# Substitutions in a minibinder against 5-oxoprolinase subunit PxpB

A glutamate paired with binder arginines marked the modelled binding site on the target, 5-oxoprolinase subunit PxpB from Alphaproteobacteria. It lay among largely nonpolar strand residues, next to loops rich in proline and glycine. All structures, and all verdicts on whether binding rose, fell or held, were computed rather than measured.

Target sequence: MRGQELIVSAMGEAALLCETERPLNDADQRRYWAMARAAEAWPGVLEAIPGVNNLLVVYDPAAASAAAVERALREAWTDAVYQASESRLIEVPVIYGGELGMDLHGLAAHAGLSPEEVVRIHSEAEYTVYAVGAVPGFPYMAGLDPRLAWARRDVPRLRLEAGSIIIGGVQAGIMPVTTPSGWHSLGWTPMPFFDAAASPPALLVPGDRVRFTVEELRL

Starting binder, 63 residues: SGEEEEARRRFWELYEKLAKGEITEDEEDELIYLLEYLMQRDPEFERISKYIAYAFRKKLRER

Computed backbone of the complex, before any changes:
Amino acid sequence: MRGQELIVSAMGEAALLCETERPLNDADQRRYWAMARAAEAWPGVLEAIPGVNNLLVVYDPAAASAAAVERALREAWTDAVYQASESRLIEVPVIYGGELGMDLHGLAAHAGLSPEEVVRIHSEAEYTVYAVGAVPGFPYMAGLDPRLAWARRDVPRLRLEAGSIIIGGVQAGIMPVTTPSGWHSLGWTPMPFFDAAASPPALLVPGDRVRFTVEELRL
Amino acid sequence: SGEEEEARRRFWELYEKLAKGEITEDEEDELIYLLEYLMQRDPEFERISKYIAYAFRKKLRER
Repeated sequence: MRGQELIVSAMGEAALLCETERPLNDADQRRYWAMARAAEAWPGVLEAIPGVNNLLVVYDPAAASAAAVERALREAWTDAVYQASESRLIEVPVIYGGELGMDLHGLAAHAGLSPEEVVRIHSEAEYTVYAVGAVPGFPYMAGLDPRLAWARRDVPRLRLEAGSIIIGGVQAGIMPVTTPSGWHSLGWTPMPFFDAAASPPALLVPGDRVRFTVEELRL
Repeated sequence: SGEEEEARRRFWELYEKLAKGEITEDEEDELIYLLEYLMQRDPEFERISKYIAYAFRKKLRER
């Protein structure tokens, strides 16, 4: 049976979550992107949302059965071919450290690095947006150097400012709006990543590449 | 713990408000806070976060 490695599970009454037992990898992530695009044409599918190493498909149960959607997902998993499209590179200017980069020194201590080395490693990497999350416009990005990995805060901050340049676990991100978060902030950018009046409202989409540039160091 | 149990109860209450379209902006922030808090303590909540993404995206389609 095609797509047997895909684990498909129900999420409430009208959604299916796709995942595998494999760790996050670029090839599977690109399959989820391709599956999401294919699912846009399926009868009764309302939305297909790539996550990090997963795909959530929301459907209208009056228009499609869970079994039919699951069958389509397993076929798409087997048949999905991600064709490279032009990916854009977005440069994001960062003011590292200071009041809005309040975790820079903490990360440096955690990693056994100087703050200057943290900034160099963080800004010299190229990141890829794998998913855009629940907080609107929030990019989950791959490409963080493992030396900078740092588990999210045990207790979230009540407010983390829009434009904060963040890390959480092994992922990099950018706060699109001011909201509670357990992610660590290394700096800040004046560049907007969400505008409710825009079409689309989120600047970043899955597949986009990001590079952080050093606008200022407040060490 | 009692704090964790209260967080779970409050989370599901707010989730229901989100699903009904009755959630306020302050309650959305509270929901995000509780989700982040619970994800550090219970792996099941990491999976739940994916479904909440749909509910928030649905609200954003208003333009």

Binder helix 2 lay against the target loops around Pro156 and Pro180. Helix 3 covered the strands bearing that glutamate, Glu47, and reached the loop around Ala134. Each design was made from and compared with the baseline, meaning the best design up to that point.

## Tyr51Leu

Binder Tyr51, on helix 3, rested against target Met11 and Ala15. Its replacement by leucine was strongly favored by the calculation, and this design became the baseline. Leu51 kept only the Met11 contact, so the gain did not come from added contacts. A smaller aliphatic side chain may have fitted beside the methionine more easily than a rigid ring.

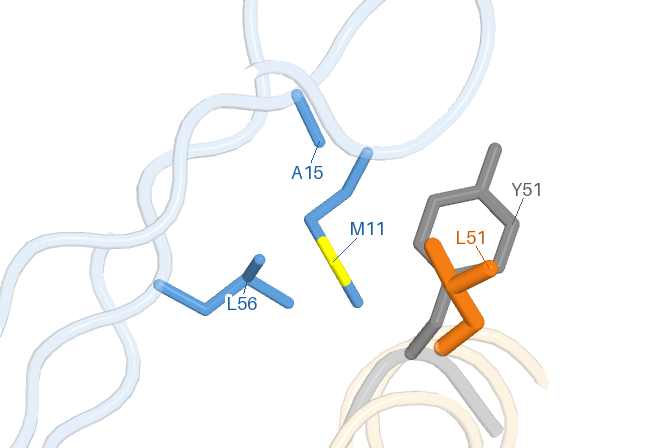
Tyr51Leu with target Met11, Ala15 and Leu56, showing the old side chain in gray, the new one in orange and target residues in blue. Each close-up shows one of several predicted models, with close polar atoms joined by dashes; only those that persist from model to model count as bonds in the text.

## Ile52Arg

The neighboring binder residue, Ile52, touched target Ala134. With arginine there, predicted affinity was far lower, and isoleucine was retained. The binder could not be placed reliably on the target, leaving no contacts to interpret. A long, charged side chain was probably ill suited to this small nonpolar surface.

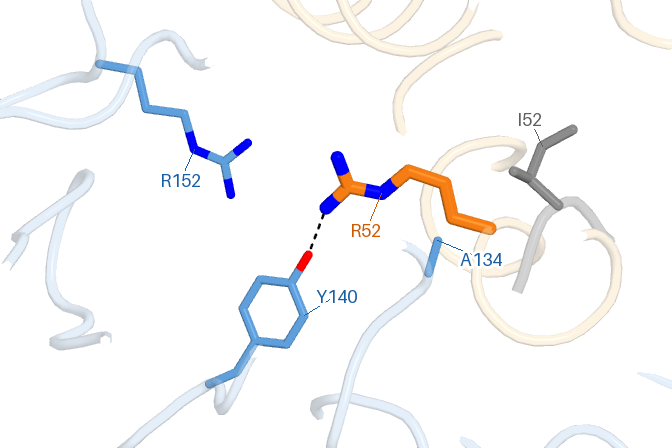
Ile52Arg with target Ala134, Tyr140 and Arg152.

## Ile32Met

On helix 2, binder Ile32 lay against target Val135. The methionine design was a poorer predicted binder and was set aside. Met32 only grazed target Ala134, Val135 and Thr179, and the hydrogen bond from binder Asp29 to Thr179 disappeared. Branched isoleucine seemed to fill this space more snugly than flexible methionine.

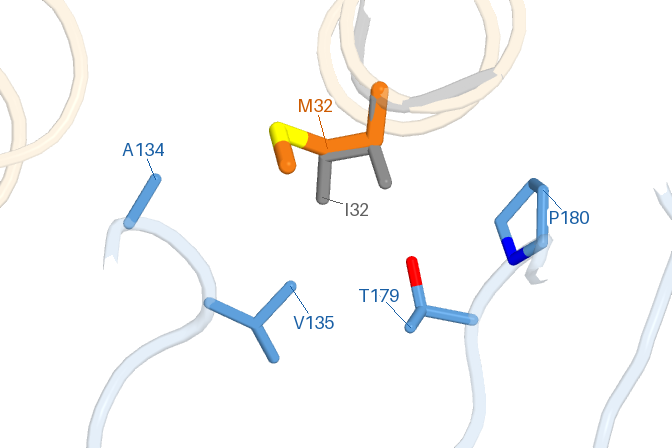
Ile32Met with target Ala134, Val135, Thr179 and Pro180.

## Glu36Asp/Leu60Met

Binder Glu36 formed a salt bridge with target Arg152, touched Pro156 and hydrogen-bonded to the Gly182 backbone, while binder Leu60 met target Phe194. The double substitution was computed to be highly unfavorable and was dropped. Both new residues kept their predecessors' contacts, so the contacts did not explain the loss, and this design alone could not assign it to either substitution.

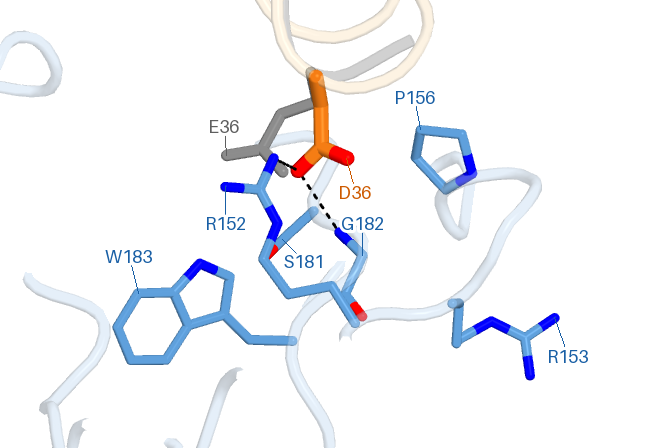
Glu36Asp with target Arg152, Pro156, Ser181 and Gly182.

## Leu51Trp/Leu60Met

This design replaced binder Leu51, which touched target Met11, and binder Leu60, which touched target Phe194. The pair was predicted to be very harmful, and both leucines stayed. No dependable model of the complex emerged. Tryptophan may have been too bulky where leucine had already outperformed tyrosine, but Leu60Met was also present in the previous design and could have contributed.

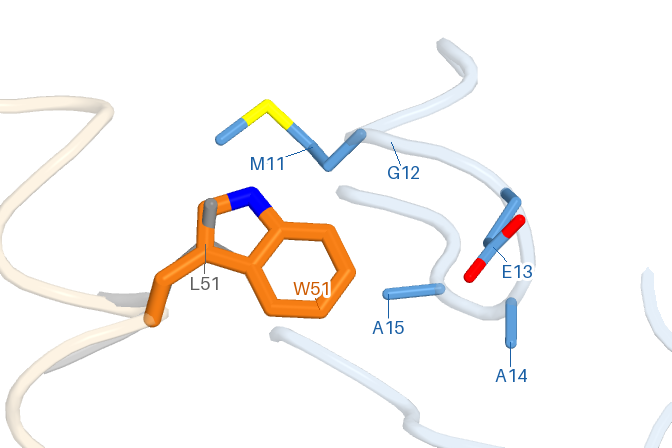
Leu51Trp with the target segment from Met11 to Ala15.

## Lys50Gly

Binder Lys50 lay against target Asn54 and Leu56. Removing its side chain gave a better predicted binder, and Gly50 joined Leu51 in the baseline. Glycine made only glancing contact with target Ile49 and Leu56. Elsewhere, binder Glu36 gained contact with target Ser181, and binder Gln40 with target Arg152. Binder Asp29 lost its hydrogen bond to target Thr179, while binder Arg47 lost one to target Ser9 along with its Met11 contact. Taking a charged group away from a partly nonpolar surface may have let the helices settle differently.

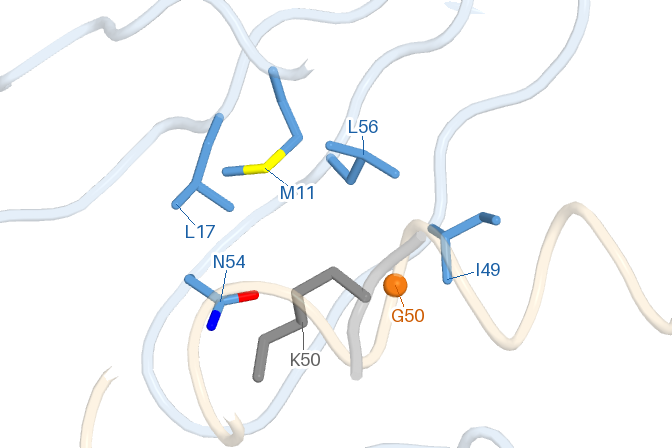
Lys50Gly with target Ile49, Asn54 and Leu56.

## Tyr33Phe

The ring of binder Tyr33 sat among target Pro156, Leu158 and Pro180. Removing its hydroxyl was predicted to be harmless but brought no gain, so tyrosine remained. Phe33 kept those contacts and added target Val155. The ring, rather than the hydroxyl, appeared to provide the packing against these nonpolar loop residues.

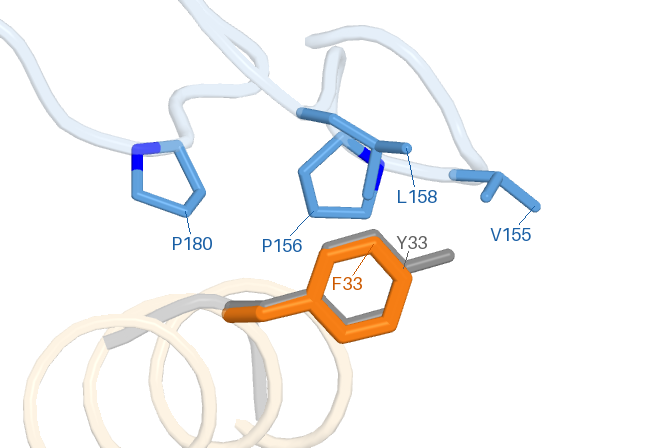
Tyr33Phe with target Val155, Pro156, Leu158 and Pro180.

## Ser49Trp

Binder Ser49 only brushed target Ala134. Tryptophan in its place was strongly disfavored by the calculation and was not kept. The indole contacted target Gly51 and the stretch from Ala131 to Ala134, and binder Ala53 gained contact with Ala134. The added contacts may have reflected crowding near the target backbone, where there was little room for a large ring.

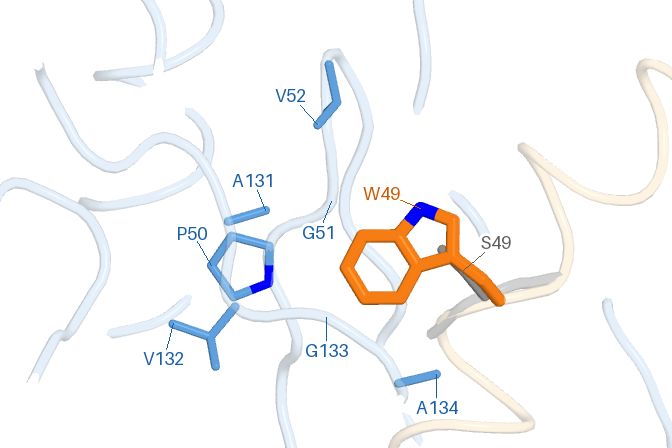
Ser49Trp with target Gly51 and the segment from Ala131 to Ala134.

## Gln40Arg

Binder Gln40, on helix 2, leaned on target Arg152. Predicted affinity was about the same with arginine, and the baseline stood. Arg40 kept the contact and added a hydrogen bond to the Arg152 backbone. Any benefit from that bond may have been offset by bringing like charges together.

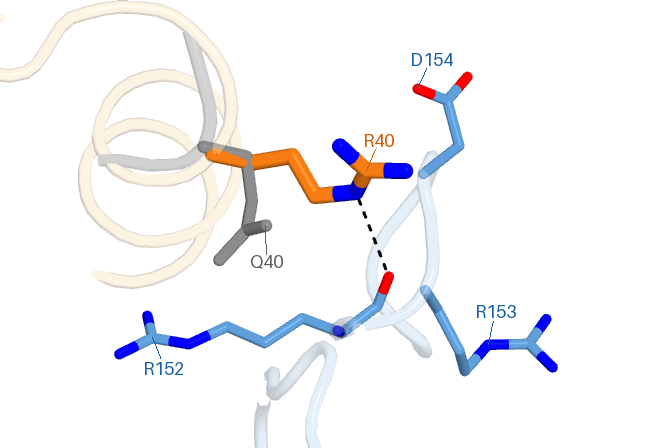
Gln40Arg with target Arg152, Arg153 and Asp154.

## Ile52Val

Binder Ile52, still against target Ala134, was shortened to valine. The substitution was computed to be neutral and was not carried forward. Val52 preserved the contact, and binder Ala53 also reached Ala134. Together with the arginine result, this suggested that the position suited a compact nonpolar side chain, with some latitude in size.

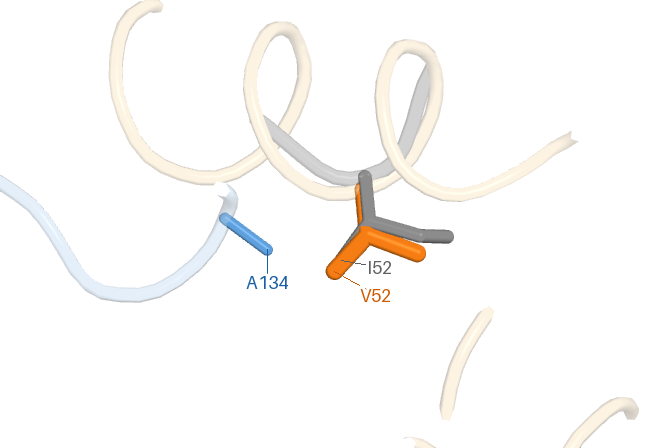
Ile52Val with target Ala134.

## Arg47Lys/Arg61Tyr

Binder Arg47 touched target Leu17 and formed a salt bridge with Glu19, while binder Arg61 paired with target Glu47. Replacing both produced a much poorer predicted binder, so the arginines were retained. Lys47 kept only the Leu17 contact, and Tyr61 lay against target Pro201. Loss of the salt bridges was a likely cause, although the share of each substitution could not be separated.

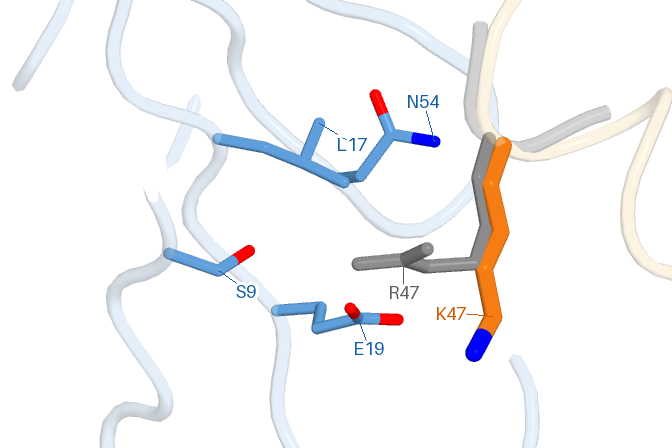
Arg47Lys with target Ser9, Leu17, Glu19 and Asn54.

## Arg57Asn

Binder Arg57 formed a salt bridge with target Glu47 and a hydrogen bond to the Val132 backbone. Asparagine was neither favored nor disfavored by the calculation, and arginine stayed. Asn57 lay against Glu47 and hydrogen-bonded to it. A neutral donor could apparently stand in for a charged partner of this carboxylate.

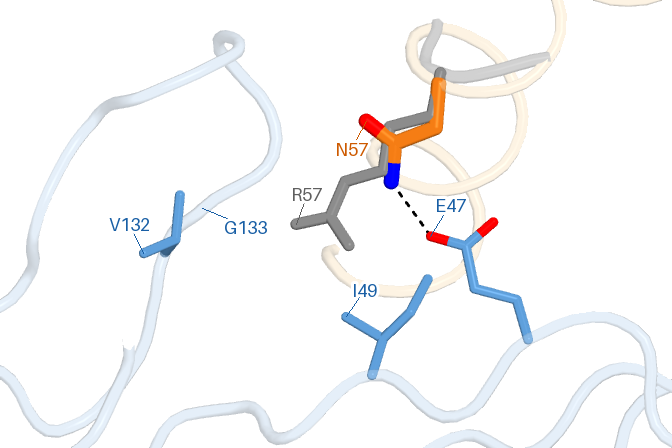
Arg57Asn with target Glu47, Ile49, Val132 and Gly133.

## Glu36Ser

In this baseline, binder Glu36 formed a salt bridge with target Arg152 and touched Pro156, Ser181 and Gly182. Serine left predicted affinity essentially unchanged and was not adopted. Ser36 lacked the salt bridge but still met Pro156 and hydrogen-bonded to the Gly182 backbone. The charge pair therefore seemed dispensable when a small polar residue engaged the loop.

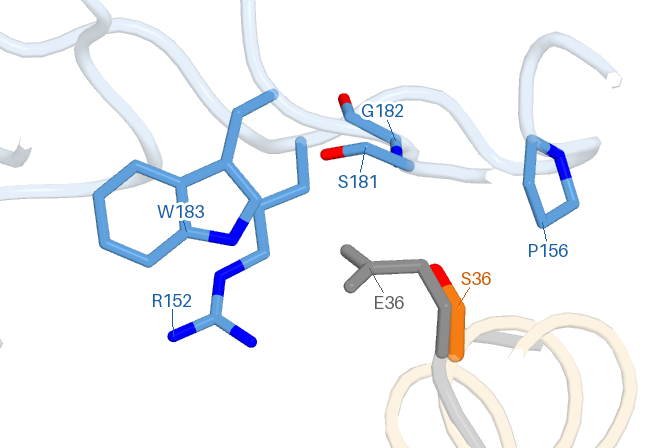
Glu36Ser with target Arg152, Pro156, Ser181 and Gly182.

## Glu36Asp

Binder Glu36, with the same salt bridge and loop contacts, was next shortened to aspartate with no accompanying substitution. This was predicted to be harmless, though no improvement, and glutamate remained. Asp36 paired with target Arg152, touched Pro156 and Ser181, and hydrogen-bonded to the Gly182 backbone, so the shorter acid apparently had enough reach. That pointed to Leu60Met as the liability in Glu36Asp/Leu60Met, although the baseline had since changed and Leu60Met was not tested alone.

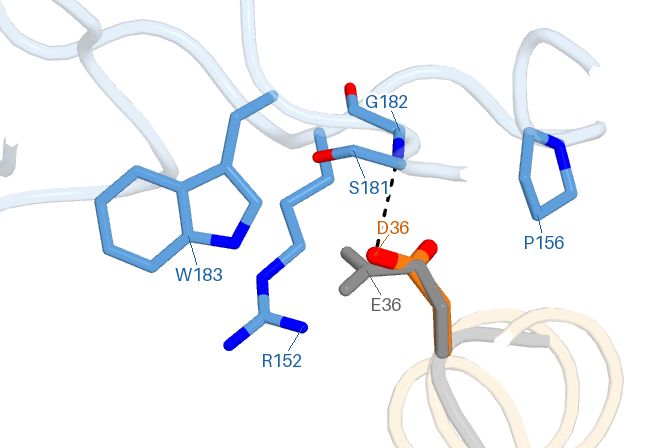
Glu36Asp with target Arg152, Pro156, Ser181, Gly182 and Trp183.

## Gln40Val/Gly50Leu

Binder Gln40 contacted target Arg152, and binder Gly50 lay just within reach of target Ile49 and Leu56. Predicted affinity was higher with the two substitutions, and both entered the baseline. Val40 touched target Arg152 and Asp154, Leu50 settled against target Gly51 and Leu56, and binder Glu36 lost its salt bridge to Arg152. Leucine may have supplied nonpolar packing without the charge of the original lysine, but neither substitution could be credited separately.

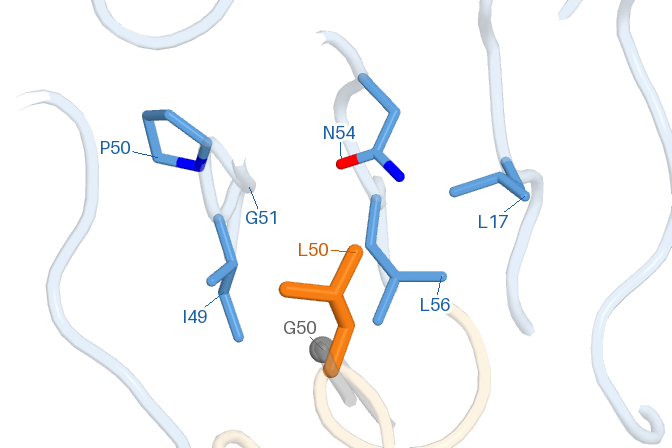
Gly50Leu with target Ile49, Gly51, Asn54 and Leu56.

## Arg57Val

Binder Arg57 still engaged target Glu47 and the Val132 backbone. Valine there was computed to be highly unfavorable, and arginine was kept. Val57 scarcely reached Glu47, binder Leu50 lost contact with target Gly51, and binder Leu60 with target Pro136. Since asparagine had been tolerated on the previous baseline, the likely problem was the loss of hydrogen bonding to Glu47 rather than of charge alone.

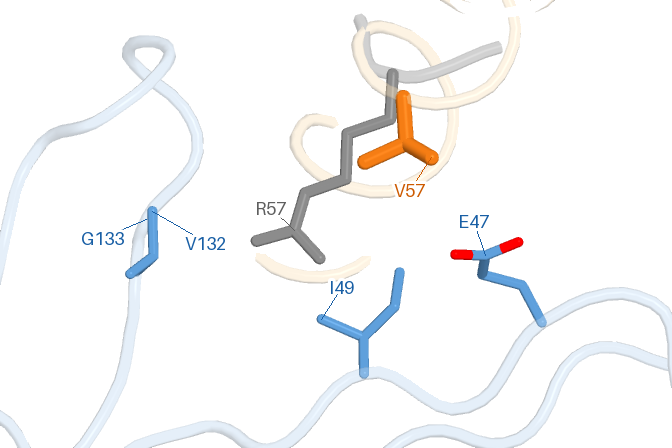
Arg57Val with target Glu47, Ile49, Val132 and Gly133.

## Gln40Val/Lys50Leu/Tyr51Leu and the preferences of the site

The best design of the series differed from the start by Gln40Val/Lys50Leu/Tyr51Leu. It was a far better predicted binder than the starting design, and its interface was modelled with confidence.

Final binder: SGEEEEARRRFWELYEKLAKGEITEDEEDELIYLLEYLMVRDPEFERISLLIAYAFRKKLRER

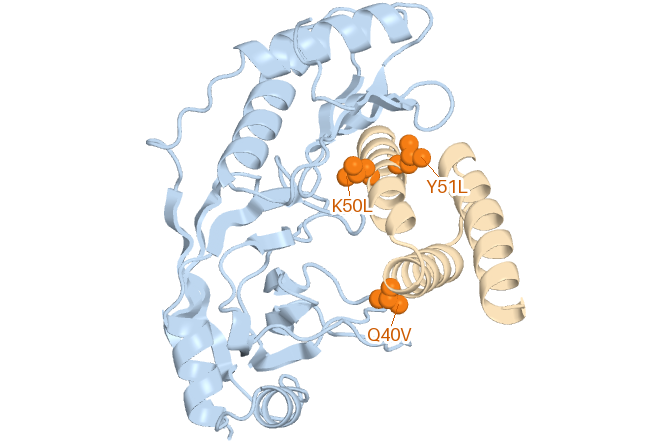
The final complex, with the target in pale blue, the binder in pale orange and the side chains that differ from the start as orange spheres.

On binder helix 3, the predictions favored medium-sized aliphatic residues: Leu51 against target Met11, and isoleucine or valine at 52 against target Ala134. At position 50, beside target Leu56, glycine was preferred to lysine, and leucine ranked higher still when introduced with Val40. The predictions also favored keeping Leu60 against target Pro136 and Phe194, though the evidence came only from double substitutions. The target's glutamates called for polar partners: binder Arg47 for Glu19 and Arg61 for Glu47, tested only together, and a hydrogen-bond donor at 57, either arginine or asparagine, for Glu47.

On binder helix 2, the predictions favored isoleucine at 32 against target Val135 and accepted either tyrosine or phenylalanine at 33 among the loop prolines. Position 36 tolerated glutamate, aspartate or serine. Binder Tyr37 on target Pro156, Arg41 on Asp154 and Tyr54 across the strands were present in both the starting and final interfaces but were never varied.

The predictions argued against arginine at binder position 52, tryptophan at 49, methionine at 32 and valine at 57, as well as both combinations containing Leu60Met and the joint replacement of Arg47 and Arg61. Overall, they favored compact nonpolar packing and polar partners for the target's glutamates over simply adding contacts.